# Tuning a minibinder against a PTS EIIB domain

The target is a PTS EIIB type-3 domain-containing protein from Erysipelotrichales. EIIB domains relay phosphate to incoming sugars in the bacterial phosphotransferase system.

Target sequence: MKILLVCAGGLSSSIVMKKVRKYGEEIGEDIVIEAVGVADCEEEAQKGYDCVLTAPQVRNRFKELQKMVSIPIEAMAPQDYAIGNAKNIVALAKKISAGKA

The starting design, an 83-residue helical minibinder: SDAEIRRGVLEFNQEMLDLMQQMRRRHPAIFTAEIDRRFGRLREHYRRLANDPDASLRELFALYEALNAFDEDLEEALRRARN

The two are predicted to dock like this:
């Protein structure tokens, strides 16, 4: 599972990514997650990601981002991002990646 | 549970402040007097909430939102310093 996180702040995204990677290790799954800003999202999304998840801080850019990428994209719930709820974040990623059939 | 969410937000807020302190050490120039005062107020706000067993989830998320706004401003300041 390879997740692209679109964010506005580098520090909060690094905390979220750390928790997601740790969760992957705990459940025995190979979970790759990388962060990018809005400006670089279109180019980065072409590098073999399974899905895009957007941070709450970039919610007002969601429609724009949705038009830019051909892979599944969804906004994270603010509460899940705020506490770094890796279980819910990974579940969302799996849900939208599976639905792209 | 409320207790689990409360712990998670406190941990996240503490981790944010720790990372900001590391950024301050590596990039002291972007911590102007104004930014440094704002950082000080955020650290004090965290101390009050962390020491208050009755701190509401709303208060904890208010600090979380303030920390994210500061993170965005720090990211912008860092970008300008590189250019």
């Amino acid at each position: 599972m390879k997740i692209l996180l679109v964010c506005a702040g580098g520090l909060s995204s690094s905390i979220v990514m750390k928790k997601v990677r740790k969760y992957g290790e705990e459940i025995g799954e190979d979970i790759v997650i990388e962060a990018v800003g809005v400006a670089d999202c279109e180019e980065e999304a072409q590098k073999g990601y399974d899905c895009v998840l957007t941070a709450p801080q970039v919610r007002n850019r969601f429609k724009e981002l949705q038009k830019m990428v051909s892979i599944p994209i969804e906004a994270m719930a603010p509460q899940d991002y705020a506490i770094g709820n890796a279980k819910n974040i990974v579940a969302l990623a799996k849900k939208i990646s599976a639905g792209k059939a | 549970s409320d207790a689990e969410i409360r712990r998670g937000v406190l941990e996240f807020n503490q981790e944010m402040l720790d990372l900001m302190q590391q950024m301050r050490r590596r990039h002291p120039a972007i911590f102007t007097a104004e930014i440094d005062r704002r950082f000080g107020r955020l650290r004090e706000h965290y101390r009050r909430l962390a020491n208050d067993p009755d701190a509401s989830l709303r208060e904890l998320f208010a600090l979380y939102e303030a920390l994210n706004a500061f993170d965005e401003d720090l990211e912008e300041a860092l970008r300008r310093a590189r250019n």

The site spans the target's loop and helix from Ala8 to Lys19, the stretch from Pro56 to Arg59, and a largely helical segment from Pro78 to Gly84. The binder faces it with helices 1 and 3.

All structures and binding changes here come from a model's assessment of each interface, so they are computed rather than measured. Each variant makes one edit to the template, the best binder design so far, and is compared with it.

## The face around target Ile15 and Ala82

The first edit is phenylalanine 12 to leucine, on helix 1, where the ring rests against target Ser12, Ile15, Val16, Ala82 and Ile83. Against the target, this makes for a worse predicted binder. The variant has no reliably modelled binding position, so contacts cannot explain the drop. The template stays.

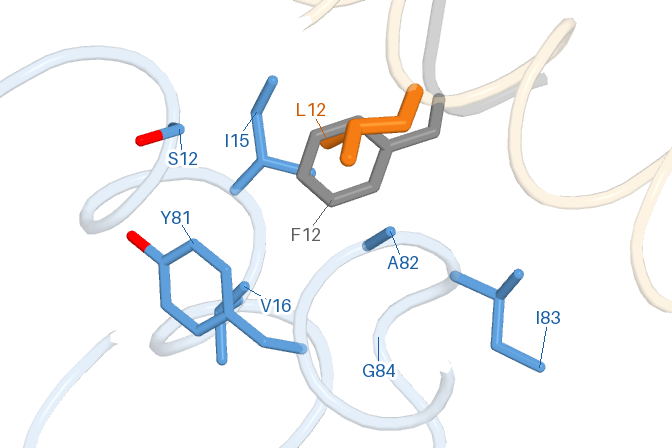
Phenylalanine 12 to leucine near target Ile15, Ala82 and Ile83, with the old side chain gray, the new one orange and target residues blue. In every panel, a dashed line is a polar contact in that particular model; the text counts only contacts that most of the models share.

Let's talk about tyrosine 64 to phenylalanine, on helix 3, where the tyrosine touches target Ala82. It is predicted to help binding greatly and becomes the template. Phe64 reaches target Tyr81 as well as Ala82, although binder Met16 and Met23 lose contact with target Leu11. Only a hydroxyl is removed, which suggests that this polar group is costly to bury here.

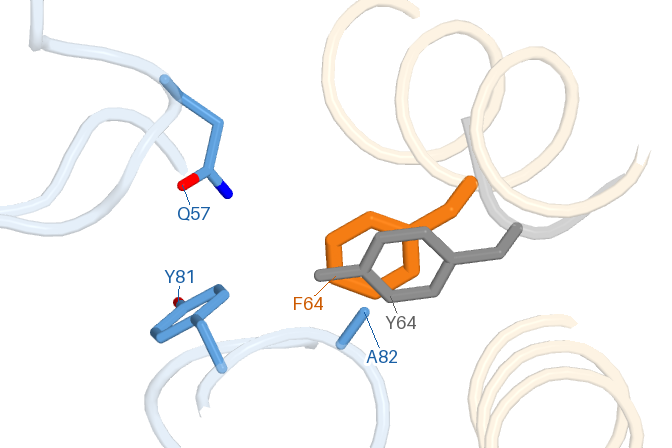
Tyrosine 64 to phenylalanine, with target Gln57, Tyr81 and Ala82.

In the new template, binder Phe12 also touches target Gly84. In silico, phenylalanine 12 to arginine should lower affinity sharply. Arg12 hydrogen-bonds to the backbone of target Ser12, Tyr81 and Ala82, but no longer meets Val16, Ile83 or Gly84. Those bonds probably cannot repay the cost of placing a charge among nonpolar groups.

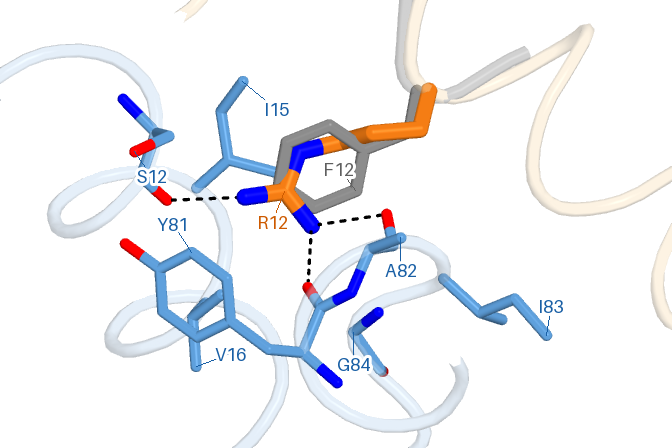
Phenylalanine 12 to arginine, with target Ser12, Val16, Tyr81, Ala82 and Ile83.

On helix 1, binder Glu15 lies against target Ile15 and forms a salt bridge with target Lys19. Changing glutamate 15 to leucine makes for an essentially unchanged binder in the prediction, so glutamate stays. Leucine keeps the Ile15 contact without the bridge. Exposed charge pairs often add little, since water solvates both partners well.

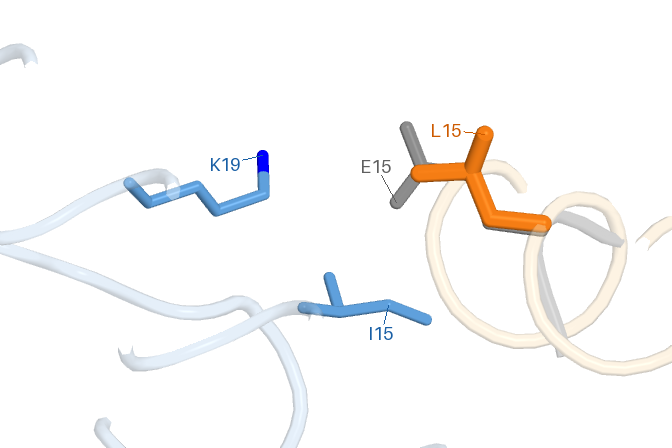
Glutamate 15 to leucine, with target Ile15 and Lys19.

Consider leucine 19 to phenylalanine, a helical turn further on, where the leucine touches target Leu11 and Ile15. It is predicted to hurt binding. The ring keeps only Leu11, and hydrogen bonds vanish between binder Asn68 and target Gln57 and between binder Glu75 and the backbone of target Gly10. The extra bulk may shift how the helices sit.

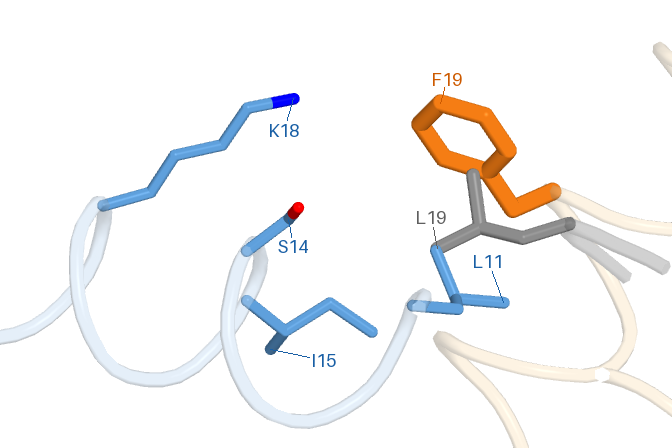
Leucine 19 to phenylalanine, with target Leu11, Ser14, Ile15 and Lys18.

## The Pro78 and Gln79 edge and the neighboring face

Binder Leu57, on helix 3, has no consistent contact with the target. In silico, leucine 57 to phenylalanine should raise affinity, and the edit joins the template. The ring reaches target Pro78 and Gln79. Binder Phe61 moves from Gln79 to Pro78, and Phe64 picks up target Ser12. The longer side chain appears to close a gap at the edge of the site.

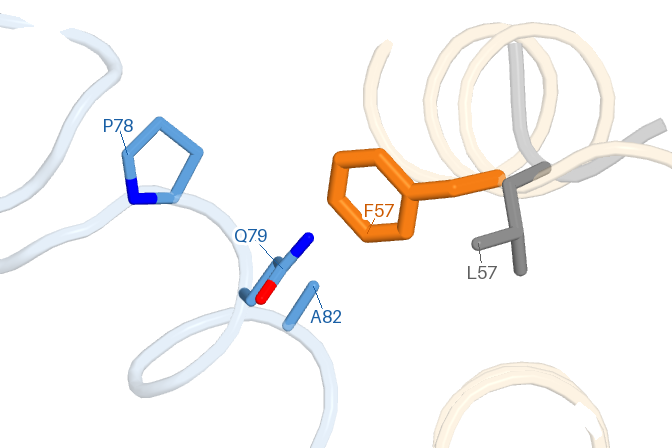
Leucine 57 to phenylalanine, with target Pro78, Gln79 and Ala82.

Binder Glu15 still touches target Ile15, with its salt bridge now going to Lys18. Against the target, glutamate 15 to phenylalanine makes for a worse modelled binder. The ring keeps Ile15, but binder Asp71 and Glu75 lose their hydrogen bonds to the backbone of target Gly10. Leucine gave up the charge harmlessly, so the ring's bulk is the likelier cause.

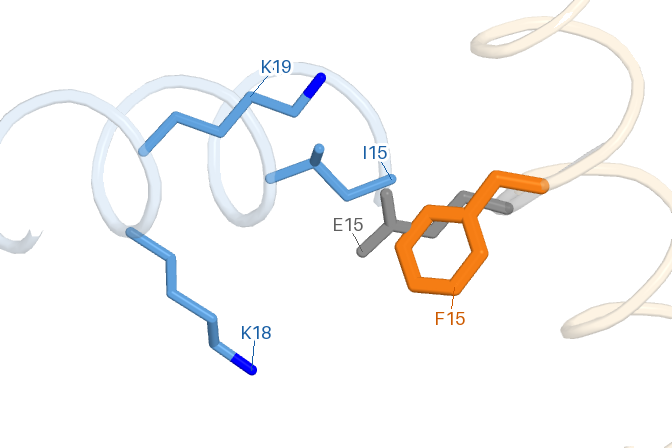
Glutamate 15 to phenylalanine, with target Ile15, Lys18 and Lys19.

Let's talk about phenylalanine 57 to tyrosine, which adds a hydroxyl to the ring lying on target Pro78 and Gln79. The model expects it to hurt binding. Tyr57 hydrogen-bonds to the Gln79 backbone but leaves Pro78, and binder Val9 loses target Ala82. The new bond seems a poor trade for nonpolar packing.

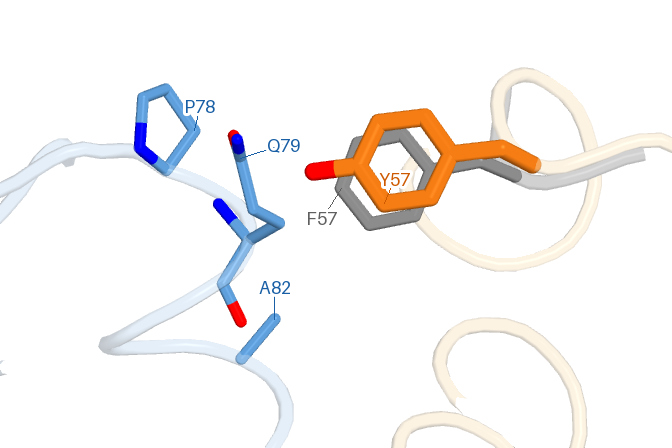
Phenylalanine 57 to tyrosine, with target Pro78, Gln79 and Ala82.

Phenylalanine 12 to histidine puts a smaller, polar ring where the binder spans target Ser12, Ile15, Val16 and Ala82 through Gly84. In silico, it should lower affinity substantially. His12 hydrogen-bonds to target Ser12 and the Ala82 backbone while losing Val16, Ile83 and Gly84. As with arginine, polarity seems ill suited to this patch.

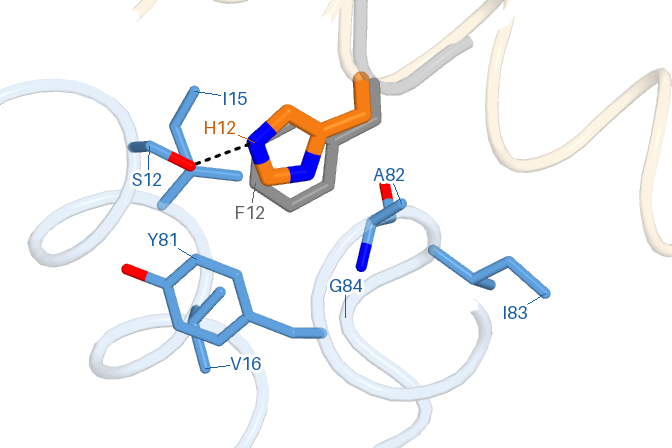
Phenylalanine 12 to histidine, with target Ser12, Val16, Ala82 and Ile83.

## The glycine loop and the rim near Ile83

Toward the end of helix 3, binder Glu75 hydrogen-bonds to the backbone of target Gly10. Changing glutamate 75 to lysine makes for a binder of about the same predicted strength, and the template stands. Lys75 simply rests against Gly10, and binder Asp71 also loses its bond there. Tolerance of a reversed charge suggests that this position contributes little.

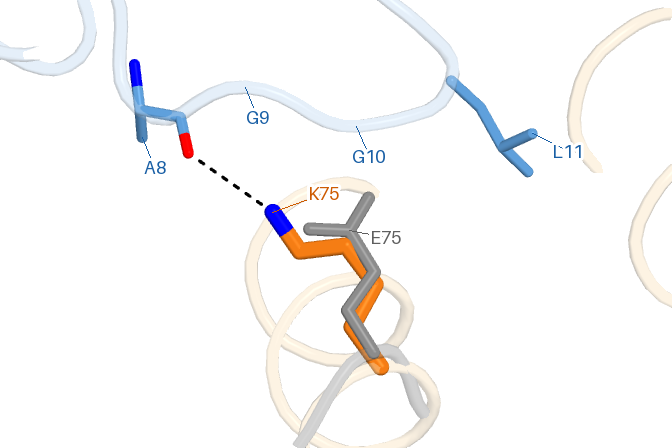
Glutamate 75 to lysine, with target Ala8, Gly9, Gly10 and Leu11.

Now take glutamate 72 to methionine, where the glutamate touches target Ala8. It doesn't appreciably change predicted binding and is not kept. Methionine meets the same alanine, which probably offers too little surface to reward a greasier partner.

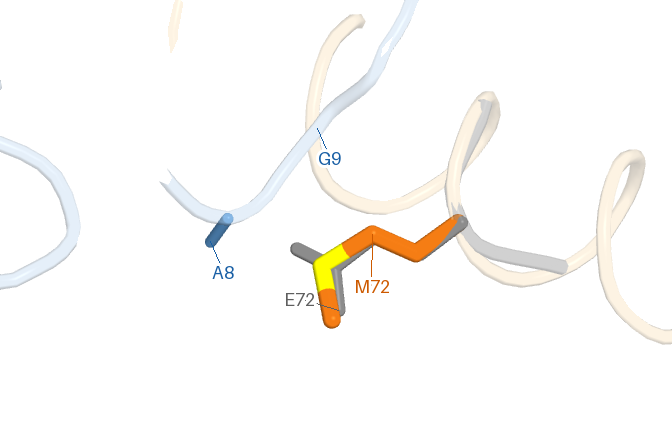
Glutamate 72 to methionine, with target Ala8 and Gly9.

Early in helix 1, binder Val9 sits against target Ala82. In silico, valine 9 to alanine should raise affinity, and this variant becomes the template. Ala9 only grazes target Ala82 and Ile83, but binder Phe57 gains Ala82 and Met23 regains target Leu11. The benefit may be indirect: removing valine's branch close to the backbone could let the helix and its neighbors settle better.

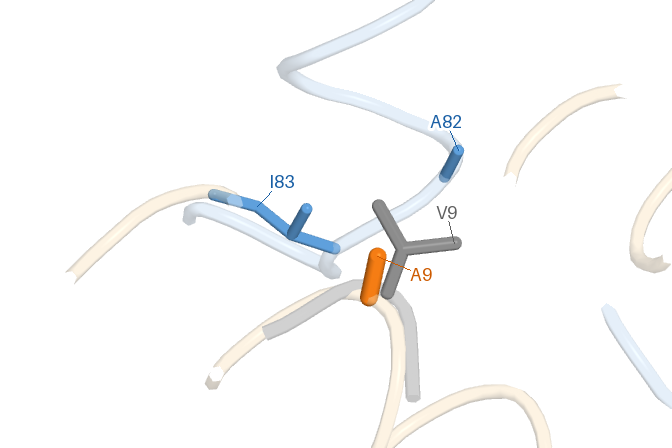
Valine 9 to alanine, with target Ala82 and Ile83.

On helix 3, binder Asp71 touches target Leu11 and hydrogen-bonds to the backbone of Gly10 and Leu11. Against the target, aspartate 71 to glutamate makes for a weaker predicted binder. Glu71 keeps these interactions and adds target Gly9, but binder Met16 replaces Met23 at Leu11, and Phe64 loses target Ser12. Fitting an extra methylene into the same bonding arrangement may disturb the packing elsewhere.

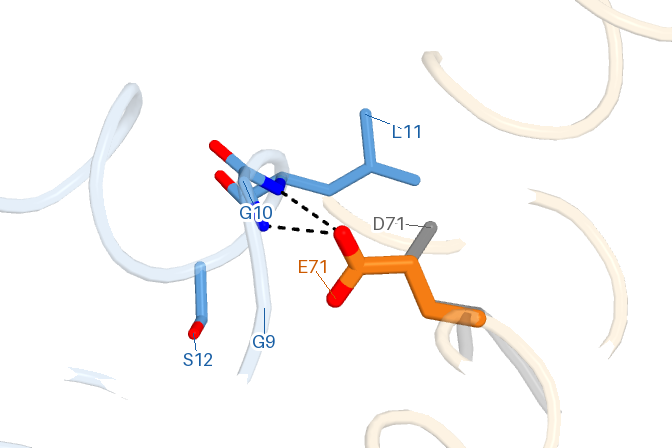
Aspartate 71 to glutamate, with target Gly9, Gly10, Leu11 and Ser12.

## Around Ala82 and across to Leu11

Let's talk about phenylalanine 57 to histidine, at a ring that now touches target Gln79 and Ala82. It hurts binding in the model. His57 holds no lasting target contact, and binder Phe61 shifts from target Pro78 to Gln79 and Ile83. Together with the leucine and tyrosine results, this suggests that the position needs both reach and a nonpolar surface.

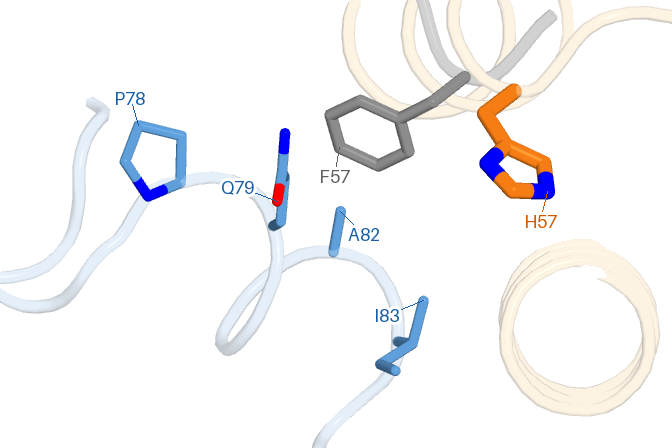
Phenylalanine 57 to histidine, with target Pro78, Gln79, Ala82 and Ile83.

Phenylalanine 12 to valine shrinks the side chain that covers target Ser12, Ile15, Val16 and Ala82 through Gly84. In silico, it should not noticeably alter affinity, so phenylalanine stays. Val12 retains Ile15, Ala82 and Ile83, which may be enough nonpolar contact in this template. The contacts do not explain why leucine fared worse, though that edit was made in the starting design.

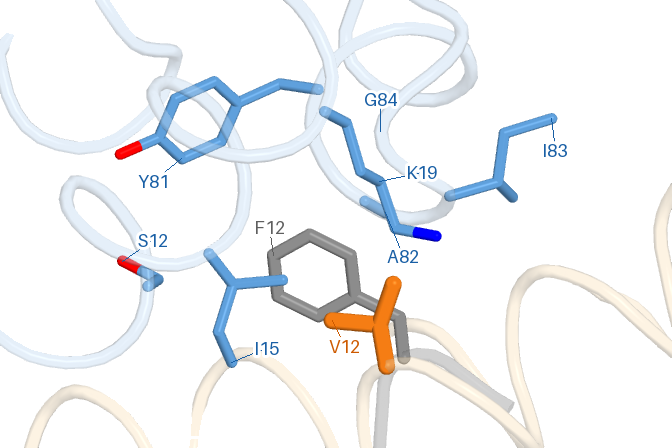
Phenylalanine 12 to valine, with target Ser12, Ile15, Ala82 and Ile83.

Binder Ala9 just brushes target Ala82 and Ile83. Changing alanine 9 to histidine makes for much the same predicted binder, and alanine remains. His9 leans on Ile83, while binder Phe57 loses target Gln79 and Ala82 and Phe64 loses Ser12. Gains and losses may cancel, and small size alone evidently does not account for alanine's advantage over valine.

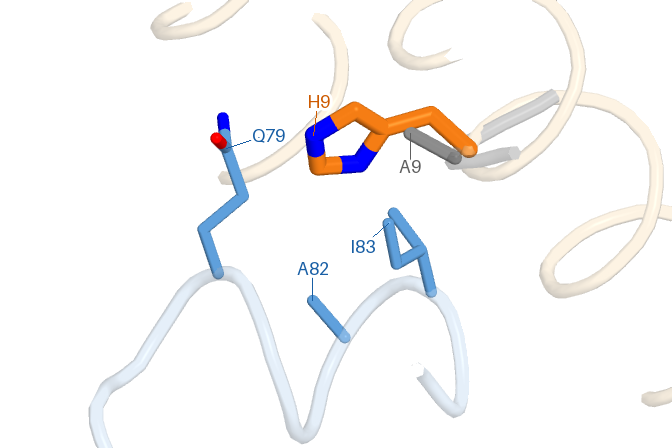
Alanine 9 to histidine, with target Gln79, Ala82 and Ile83.

Consider glutamate 15 to alanine, which trims the side chain touching target Ile15 and pairing with Lys19. It leaves predicted binding about where it is and is not adopted. Ala15 scarcely reaches Ile15 and cannot form a salt bridge, so neither interaction appears essential.

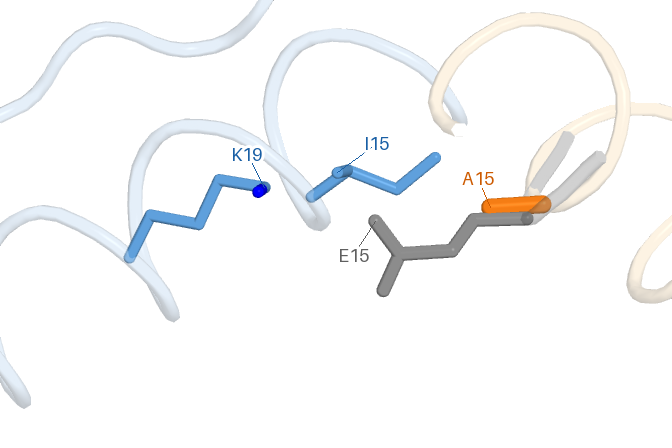
Glutamate 15 to alanine, with target Ile15 and Lys19.

In this template, binder Glu72 only skims target Ala8. In silico, glutamate 72 to alanine should not alter affinity much, and the template is retained. Ala72 has no persistent target contact. Like the methionine variant, this points to a peripheral position.

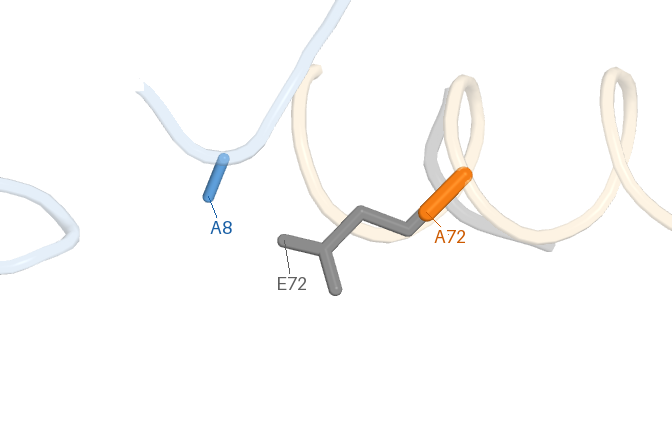
Glutamate 72 to alanine, with target Ala8.

On helix 1, binder Met20 rests against target Leu11. Against the target, methionine 20 to phenylalanine makes for a worse binder in the prediction. Phe20 still meets Leu11, but binder Met23 loses it, Asn68 leaves target Gln57, and Asp71 loses its bond to the Gly10 backbone. A rigid ring probably crowds a space that flexible methionine can adapt to.

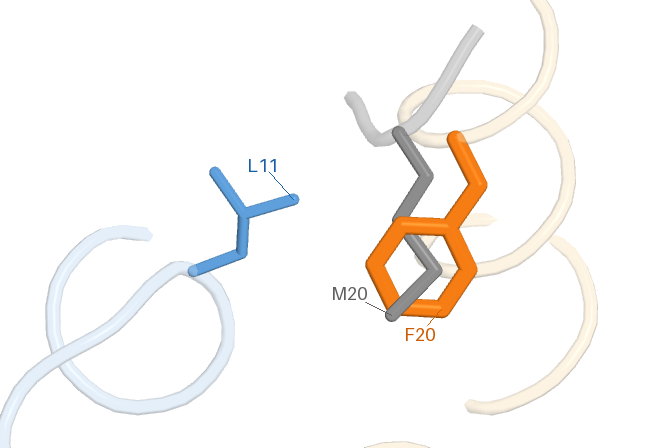
Methionine 20 to phenylalanine, with target Leu11.

## The whole interface

The best design carries tyrosine 64 to phenylalanine, leucine 57 to phenylalanine and valine 9 to alanine. It is predicted to bind far better than the starting design, with a confidently modelled interface.

Final sequence: SDAEIRRGALEFNQEMLDLMQQMRRRHPAIFTAEIDRRFGRLREHYRRLANDPDASFRELFALFEALNAFDEDLEEALRRARN

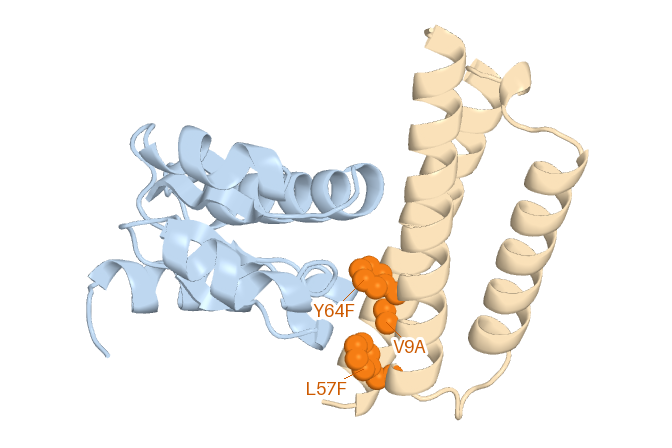
The final complex, with the target pale blue, the binder pale orange and the side chains that differ from the start as orange spheres.

The predictions favor a nonpolar surface over the target's Pro78 to Ile83 segment, supplied on helix 3 by binder Phe57, Phe61 and Phe64. Phenylalanine beats tyrosine at both 57 and 64, and also beats leucine and histidine at 57. Binder position 12, between target Ile15 and Ile83, favors phenylalanine or, in the improved template, valine, though leucine fares worse in the starting design. Alanine is preferred to valine at position 9, where histidine does about as well as alanine.

Around target Leu11 and Ile15, the predictions favor keeping binder Leu19 and Met20, which lie alongside Met16 and Met23. The short Asp71 suits the backbone of target Gly10 and Leu11 better than glutamate does. Binder Asn68 hydrogen-bonds to target Ser12 and Glu65 pairs with target Arg59, but neither is tested by an edit. Binder positions 72 and 75 tolerate the changes tried, and position 15 accepts leucine or alanine.

The things to avoid, by these predictions, are phenylalanine at binder positions 15, 19 and 20, and polar side chains at 12, 57 and 64, even when they offer new hydrogen bonds.